The binder covers a surface of the target made of an N-terminal loop, two helical stretches and a few nearby loop residues, mixing nonpolar side chains with glutamates and other polar groups. The target is a HigA family addiction module antitoxin from Hyphomicrobiales, and the binder is an 84-residue minibinder.

Target sequence: MALMISPPLHPGEYLREELLVPLDLPPERLAEALHVPAAAVHRLLDEESVVTAELALRLSAFFGTSAEFWLNLQQAFDLAVAAERLSSDLATIERFARA

Starting binder: SRTRKLSEQPAKLRKIKGAKNAYYAVVELKDGRVFVVLIEFDKDGNILSATVIGADGVSSDPYSAKATQLSDTEVRVELFENLQ

Backbone model:
Amino acid sequence: MALMISPPLHPGEYLREELLVPLDLPPERLAEALHVPAAAVHRLLDEESVVTAELALRLSAFFGTSAEFWLNLQQAFDLAVAAERLSSDLATIERFARA
Amino acid sequence: SRTRKLSEQPAKLRKIKGAKNAYYAVVELKDGRVFVVLIEFDKDGNILSATVIGADGVSSDPYSAKATQLSDTEVRVELFENLQ
């Protein structure tokens, strides 16, 4: 039986469930506040885009958490997805040895 | 290496879309910093791990967490800062 997947938390899911829903904040209002197109917010909320450094800074300016908070969430997501996809290949990489 | 406890508080287990054995908890410190902790369960329903996946702070300051279950929907999260 295949191992059940434990999908990691996407930054868009966090934004939606922990910020927009509880604050009753429409995506269009967020886009205006962040000075970005509404499409950029929708792509993130649909988990179809990454949080870039620029977007992390805009989110930080508006919500008050650090830009690093957003980039850390993105890094954890990216690592989890990549690790699952690459696990067998990574297992064949020999550890560097100095002597 | 040294560790410093930053917080110990209850937090709700939040669902992750598509996940069967993983949840997250959000921990907000009194100084306003927010941390997100991934909580993974084994097949018997026991907490397998607690990992900080979102952190307010510089990327070079590692954080760690421990979690104990309080109920079906809550965990107690201890949050630590590793000082090297």
């Amino acid at each position: 039986m295949a191992l059940m997947i434990s999908p990691p938390l996407h930054p868009g899911e966090y934004l939606r469930e922990e910020l927009l829903v509880p604050l009753d904040l429409p995506p269009e209002r967020l886009a205006e506040a962040l000075h970005v197109p509404a499409a950029a917010v929708h792509r993130l909320l649909d988990e179809e885009s990454v949080v870039t450094a620029e977007l992390a800074l805009r989110l930080s300016a508006f919500f008050g958490t650090s830009a690093e908070f957003w980039l850390n969430l993105q890094q954890a997501f990216d690592l989890a997805v990549a690790a699952e996809r690459l696990s067998s290949d990574l297992a064949t990489i020999e550890r560097f040895a100095r002597a | 290496s040294r560790t410093r406890k930053l917080s110990e508080q209850p937090a709700k287990l939040r669902k992750i879309k598509g996940a069967k054995n993983a949840y997250y908890a959000v921990v907000e410190l009194k100084d306003g910093r927010v941390f997100v902790v991934l909580i993974e369960f084994d097949k018997d329903g026991n907490i397998l791990s607690a990992t900080v996946i979102g952190a307010d702070g510089v990327s070079s300051d590692p954080y760690s967490a421990k979690a104990t279950q309080l109920s079906d929907t809550e965990v107690r999260v201890e949050l630590f800062e590793n000082l090297q």

Every structure and outcome here comes from computation, with nothing measured in an assay. Each candidate mutates the binder and is compared with the working design, the best so far.

## Candidate 1

Problem: Is I16→E good or bad for predicted binding?

Solution: Very bad. In a binder loop, I16 rests against target L9, and with glutamate the model finds no reliable way to dock the binder. A charge is probably a poor partner for that leucine.

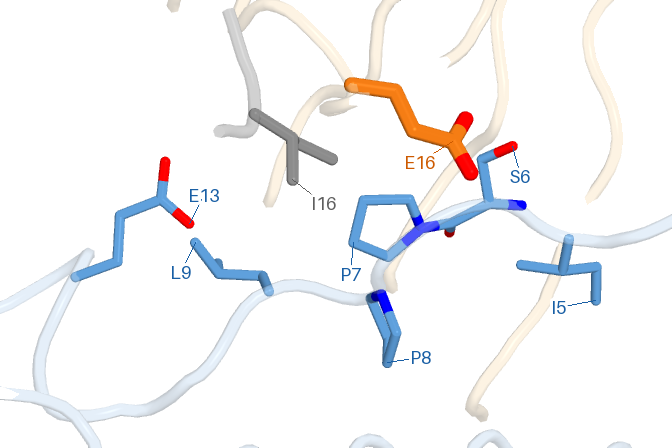
I16→E near target P7, P8, L9 and E13, with the old side chain gray, the new one orange and target residues blue. The close-ups each come from a single predicted structure, whose polar contacts are dashed; the text follows the consensus of the predictions, so the two can differ.

## Candidate 2

Problem: Does K20→N improve predicted binding?

Solution: No, it is roughly neutral. Neither side chain makes a lasting target contact from this loop position, which likely explains the indifference.

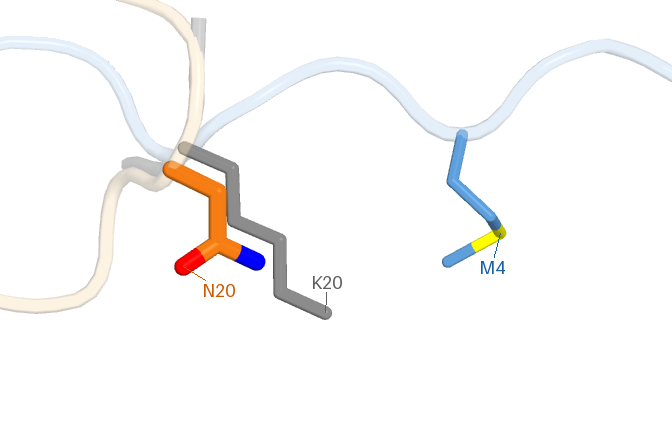
K20→N with target M4.

## Candidate 3

Problem: If I introduce K17→R and D56→Q, does predicted binding go down?

Solution: No, it holds steady. Both are loop positions. Arginine preserves lysine's salt bridge to target E47 and backbone hydrogen bond to E13. Glutamine gives up aspartate's packing on target T65 but still hydrogen-bonds to S66. Retaining these polar links may be enough. The pair is not kept.

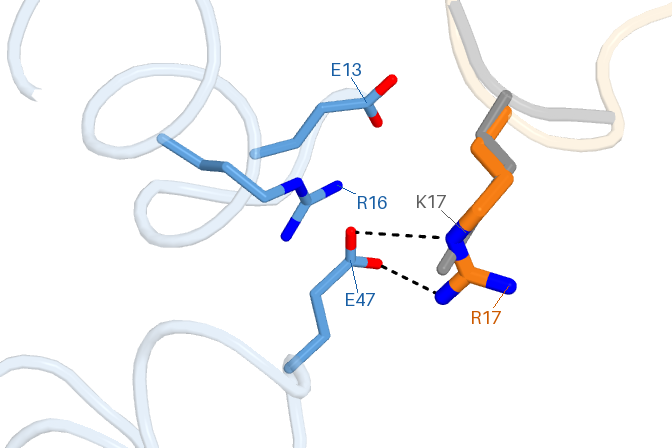
K17→R with target E13, R16 and E47.

## Candidate 4

Problem: Is predicted binding gained or reduced with G54→Y?

Solution: Greatly reduced. G54, in the binder's fourth strand, only grazes target F69, N72 and L73. Tyrosine packs against F69 and N72 and hydrogen-bonds to S66, but binder V36 loses target Y14 and L73, and binder I53 also loses L73. The ring seems to prop the surfaces apart.

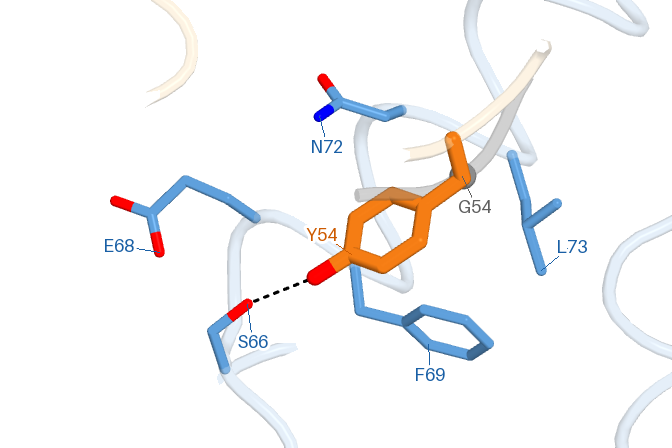
G54→Y with target S66, F69, N72 and L73.

## Candidate 5

Problem: If we swap in K17→I, is the binder expected to hold the target any differently?

Solution: Yes, its modelled hold weakens. Isoleucine keeps the backbone bond to target E13 and packs against that residue, but forfeits the salt bridge to E47. Since arginine was tolerated, a positive charge appears worthwhile despite the like charge of target R16 nearby.

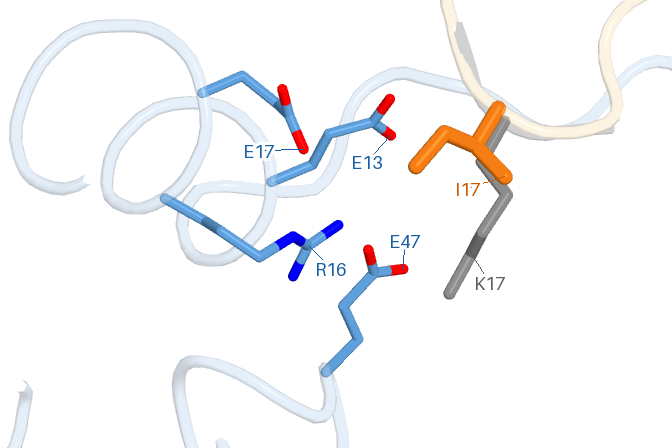
K17→I with target E13, R16 and E47.

## Candidate 6

Problem: Are Y24→D and G57→D together good or bad for predicted binding?

Solution: Very bad. Y24, in the second strand, packs against target L9 and E18 and hydrogen-bonds to E18, while loop residue G57 just brushes target S66, E68 and N72. The double mutant has no dependable placement. Losing the ring and putting acids near glutamates could both hurt, but neither mutation is tested alone.

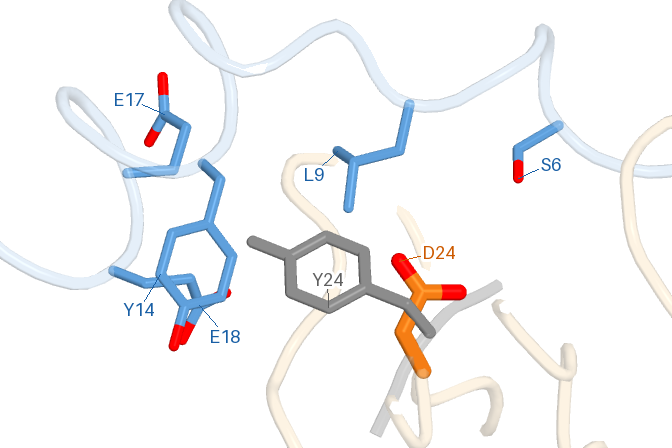
Y24→D with target L9, Y14, E17 and E18.

## Candidate 7

Problem: Do G54→A and A55→K improve predicted binding?

Solution: No, they are roughly neutral. On the fourth strand, A54 packs against target F69, N72 and L73, and K55 retains the backbone bond to N72. However, binder I53 slips off target L9 and L73, so gains and losses may cancel. The pair is not kept.

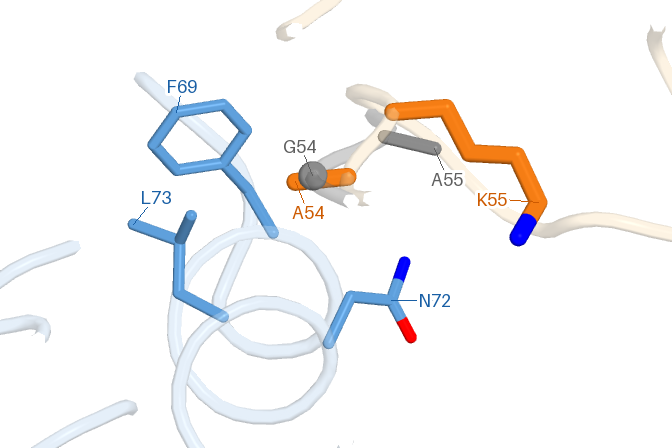
G54→A and A55→K with target F69, N72 and L73.

## Candidate 8

Problem: If I introduce V36→T, does predicted binding go down?

Solution: Yes, it drops. From the third strand, V36 touches target Y14, F69 and L73, whereas threonine touches only L73. The two side chains are similar in shape, suggesting that a hydroxyl suits this hydrophobic patch less well than a methyl.

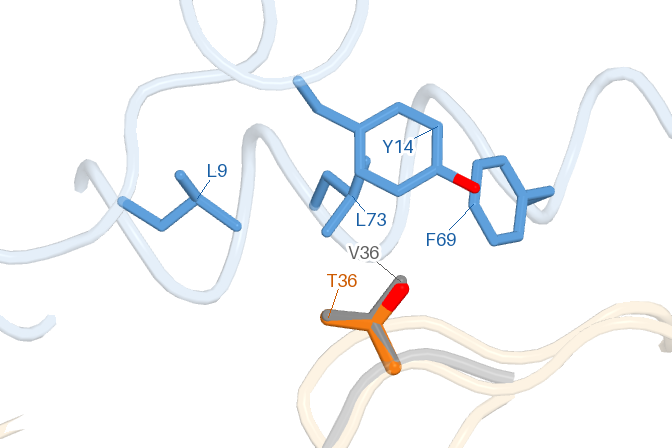
V36→T with target Y14, F69 and L73.

## Candidate 9

Problem: Is predicted binding gained or reduced with A19→S?

Solution: Neither; it is essentially unchanged. This loop position trades packing on target P7 for a hydrogen bond to S6, and binder G57 gains a backbone bond to target N72. The exchange appears about even.

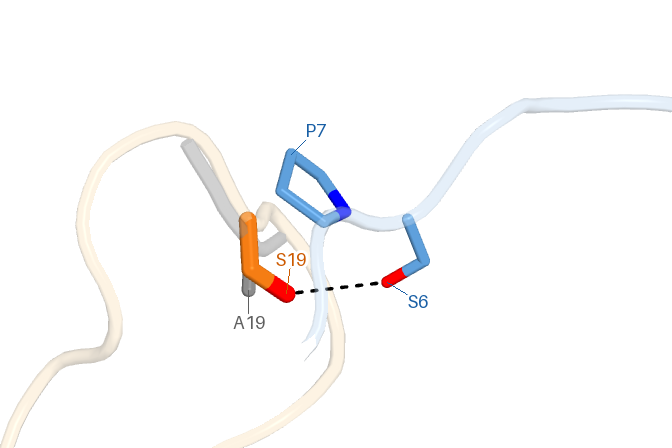
A19→S with target S6 and P7.

## Candidate 10

Problem: If we swap in A19→W, is the binder expected to hold the target any differently?

Solution: Yes, it is predicted to hold less well. Tryptophan reaches target P8 as well as P7, binder A22 and E40 now touch P7, and binder G57 bonds to target N72. These added contacts do not explain the decline, though so large a ring may strain the fit.

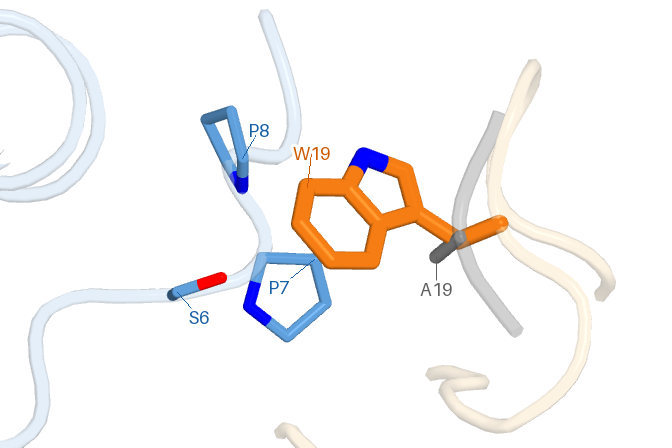
A19→W with target S6, P7 and P8.

## Candidate 11

Problem: Is I53→K good or bad for predicted binding?

Solution: Very bad. I53, in the fourth strand, nestles against target L9, L73 and A76, and the lysine variant cannot be placed with confidence. These nonpolar neighbours offer a charge no partner, the likely cause.

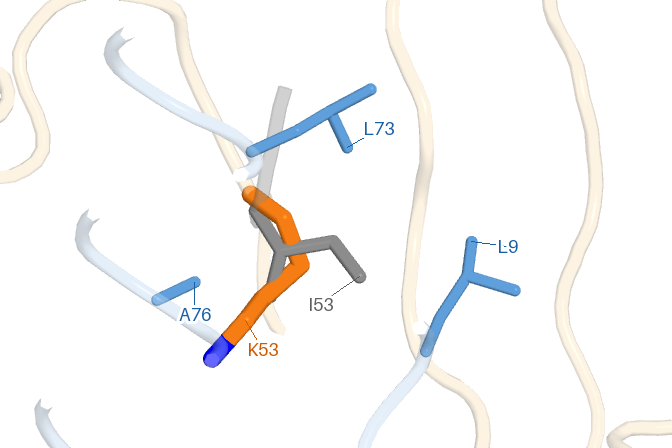
I53→K overlaid on the working design's pose, with target L9, L73 and A76.

## Candidate 12

Problem: Does A19→I improve predicted binding?

Solution: No, it makes little difference. Isoleucine leans on target P7 just as alanine does. The position seems to accept moderate bulk without rewarding it, and the starting binder remains the working design.

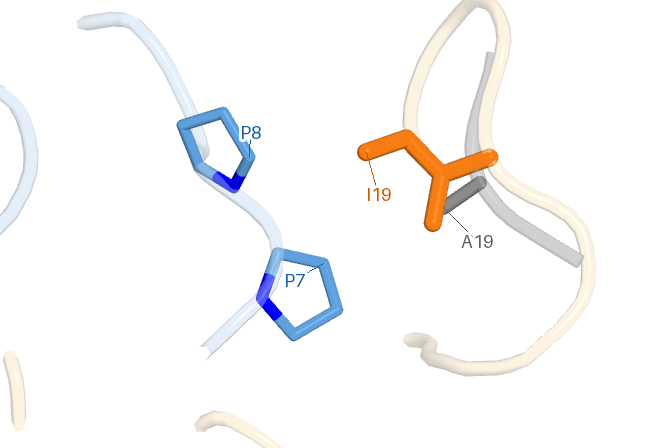
A19→I with target P7 and P8.

## Candidate 13

Problem: If I introduce L38→Y and P62→A, does predicted binding go down?

Solution: No, it goes up, and both mutations join the working design. L38, in the third strand, has no stable target contact, but tyrosine packs against target P8 and hydrogen-bonds to the backbone of S6 and P7. Binder V58 also gains a backbone bond to target N72. Loop position 62 makes no steady contact either way. Tyrosine's reach and hydroxyl are a plausible explanation, although the two mutations are never separated.

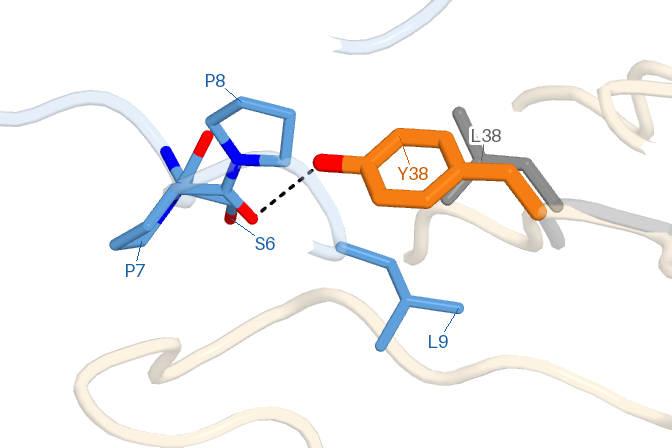
L38→Y with target S6, P7, P8 and L9.

## Candidate 14

Problem: On this new background, is predicted binding gained or reduced with A19→S?

Solution: Neither, once again. Alanine now touches target S6 and P7, and serine only P7. Elsewhere, binder R14 gains a salt bridge to target E17 and binder I16 meets target P8, with no clear net benefit. A19 stays.

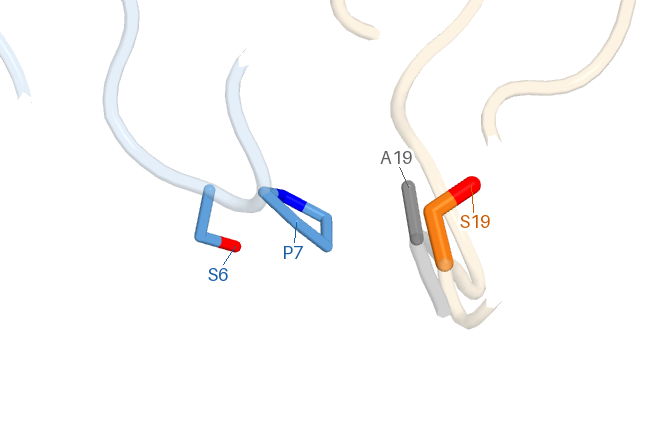
A19→S with target S6 and P7.

## Candidate 15

Problem: If we swap in N21→D, is the binder expected to hold the target any differently?

Solution: Not really; the prediction is much as before. Both residues merely skim target S6 from a loop, so the added charge probably has little to act on.

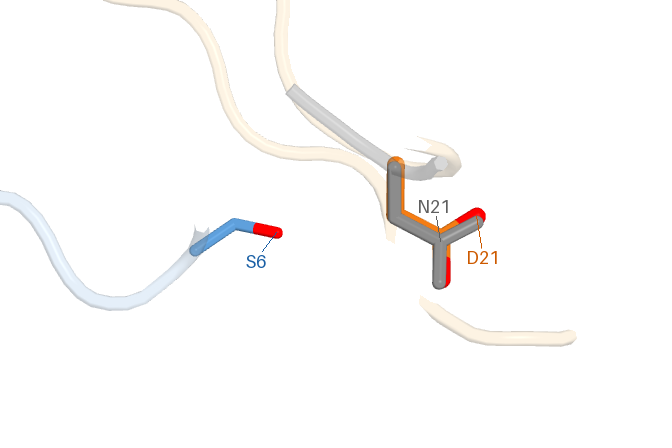
N21→D with target S6.

## Candidate 16

Problem: Is V58→D good or bad for predicted binding?

Solution: Good, and D58 enters the working design. Valine and aspartate make the same backbone hydrogen bond to target N72, so the contacts do not account for the gain. Aspartate might favor a helpful shape in this binder loop, but that is conjecture.

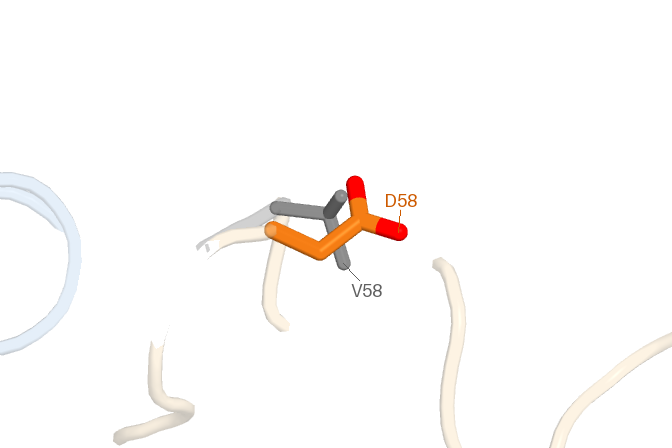
V58→D, with no target residue close enough to draw.

## Candidate 17

Problem: Does D56→L improve predicted binding?

Solution: No, it makes it worse. Leucine packs against target T65 and F69 but cannot reproduce aspartate's hydrogen bonds to the side chain and backbone of S66. Binder V34 also loses target T65, and binder A55 loses a main-chain bond to target F69. Since glutamine was tolerated, polar bonding seems to matter more here than extra packing.

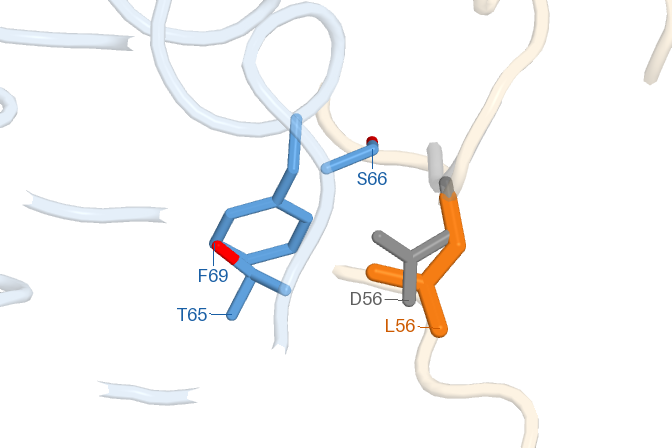
D56→L with target T65, S66 and F69.

## What the target wants

The best design carries L38→Y, V58→D and P62→A. It is predicted to bind far better than the starting binder, with a confidently modelled interface.

Final binder: SRTRKLSEQPAKLRKIKGAKNAYYAVVELKDGRVFVVYIEFDKDGNILSATVIGADGDSSDAYSAKATQLSDTEVRVELFENLQ

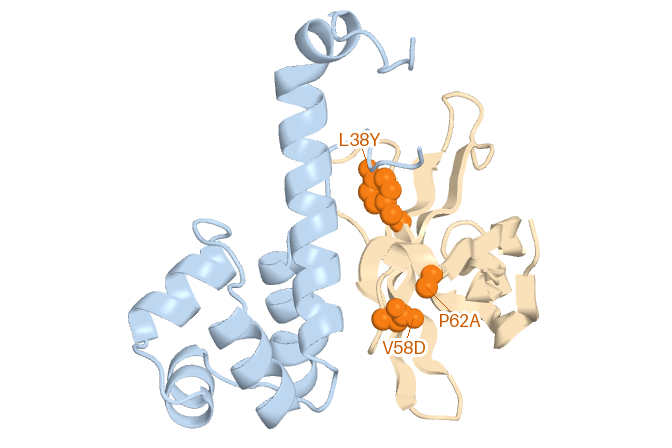
The final complex, with the target pale blue, the binder pale orange and side chains that differ from the start as orange spheres.

The predictions favor a nonpolar centre: binder I16 against target L9, binder I53 against target L9, L73 and A76, and binder V36 against target Y14, F69 and L73. Binder Y24 adds packing on target L9 and a hydrogen bond to E18, though it is only mutated as part of a pair.

Around that centre, they favor a positive side chain at binder 17 for target E47 and a hydrogen-bonding one at binder 56 for target S66. Binder Y38, introduced alongside A62, grips the target's N-terminal loop, in the final model by packing on M4 and bonding to the S6 backbone. Aspartate is preferred to valine at binder 58 for reasons that remain unclear.

On the binder, the predictions argue against charge at 16 or 53, a hydroxyl at 36, hydrophobic replacements at 17 or 56, and large aromatic rings at 19 or 54.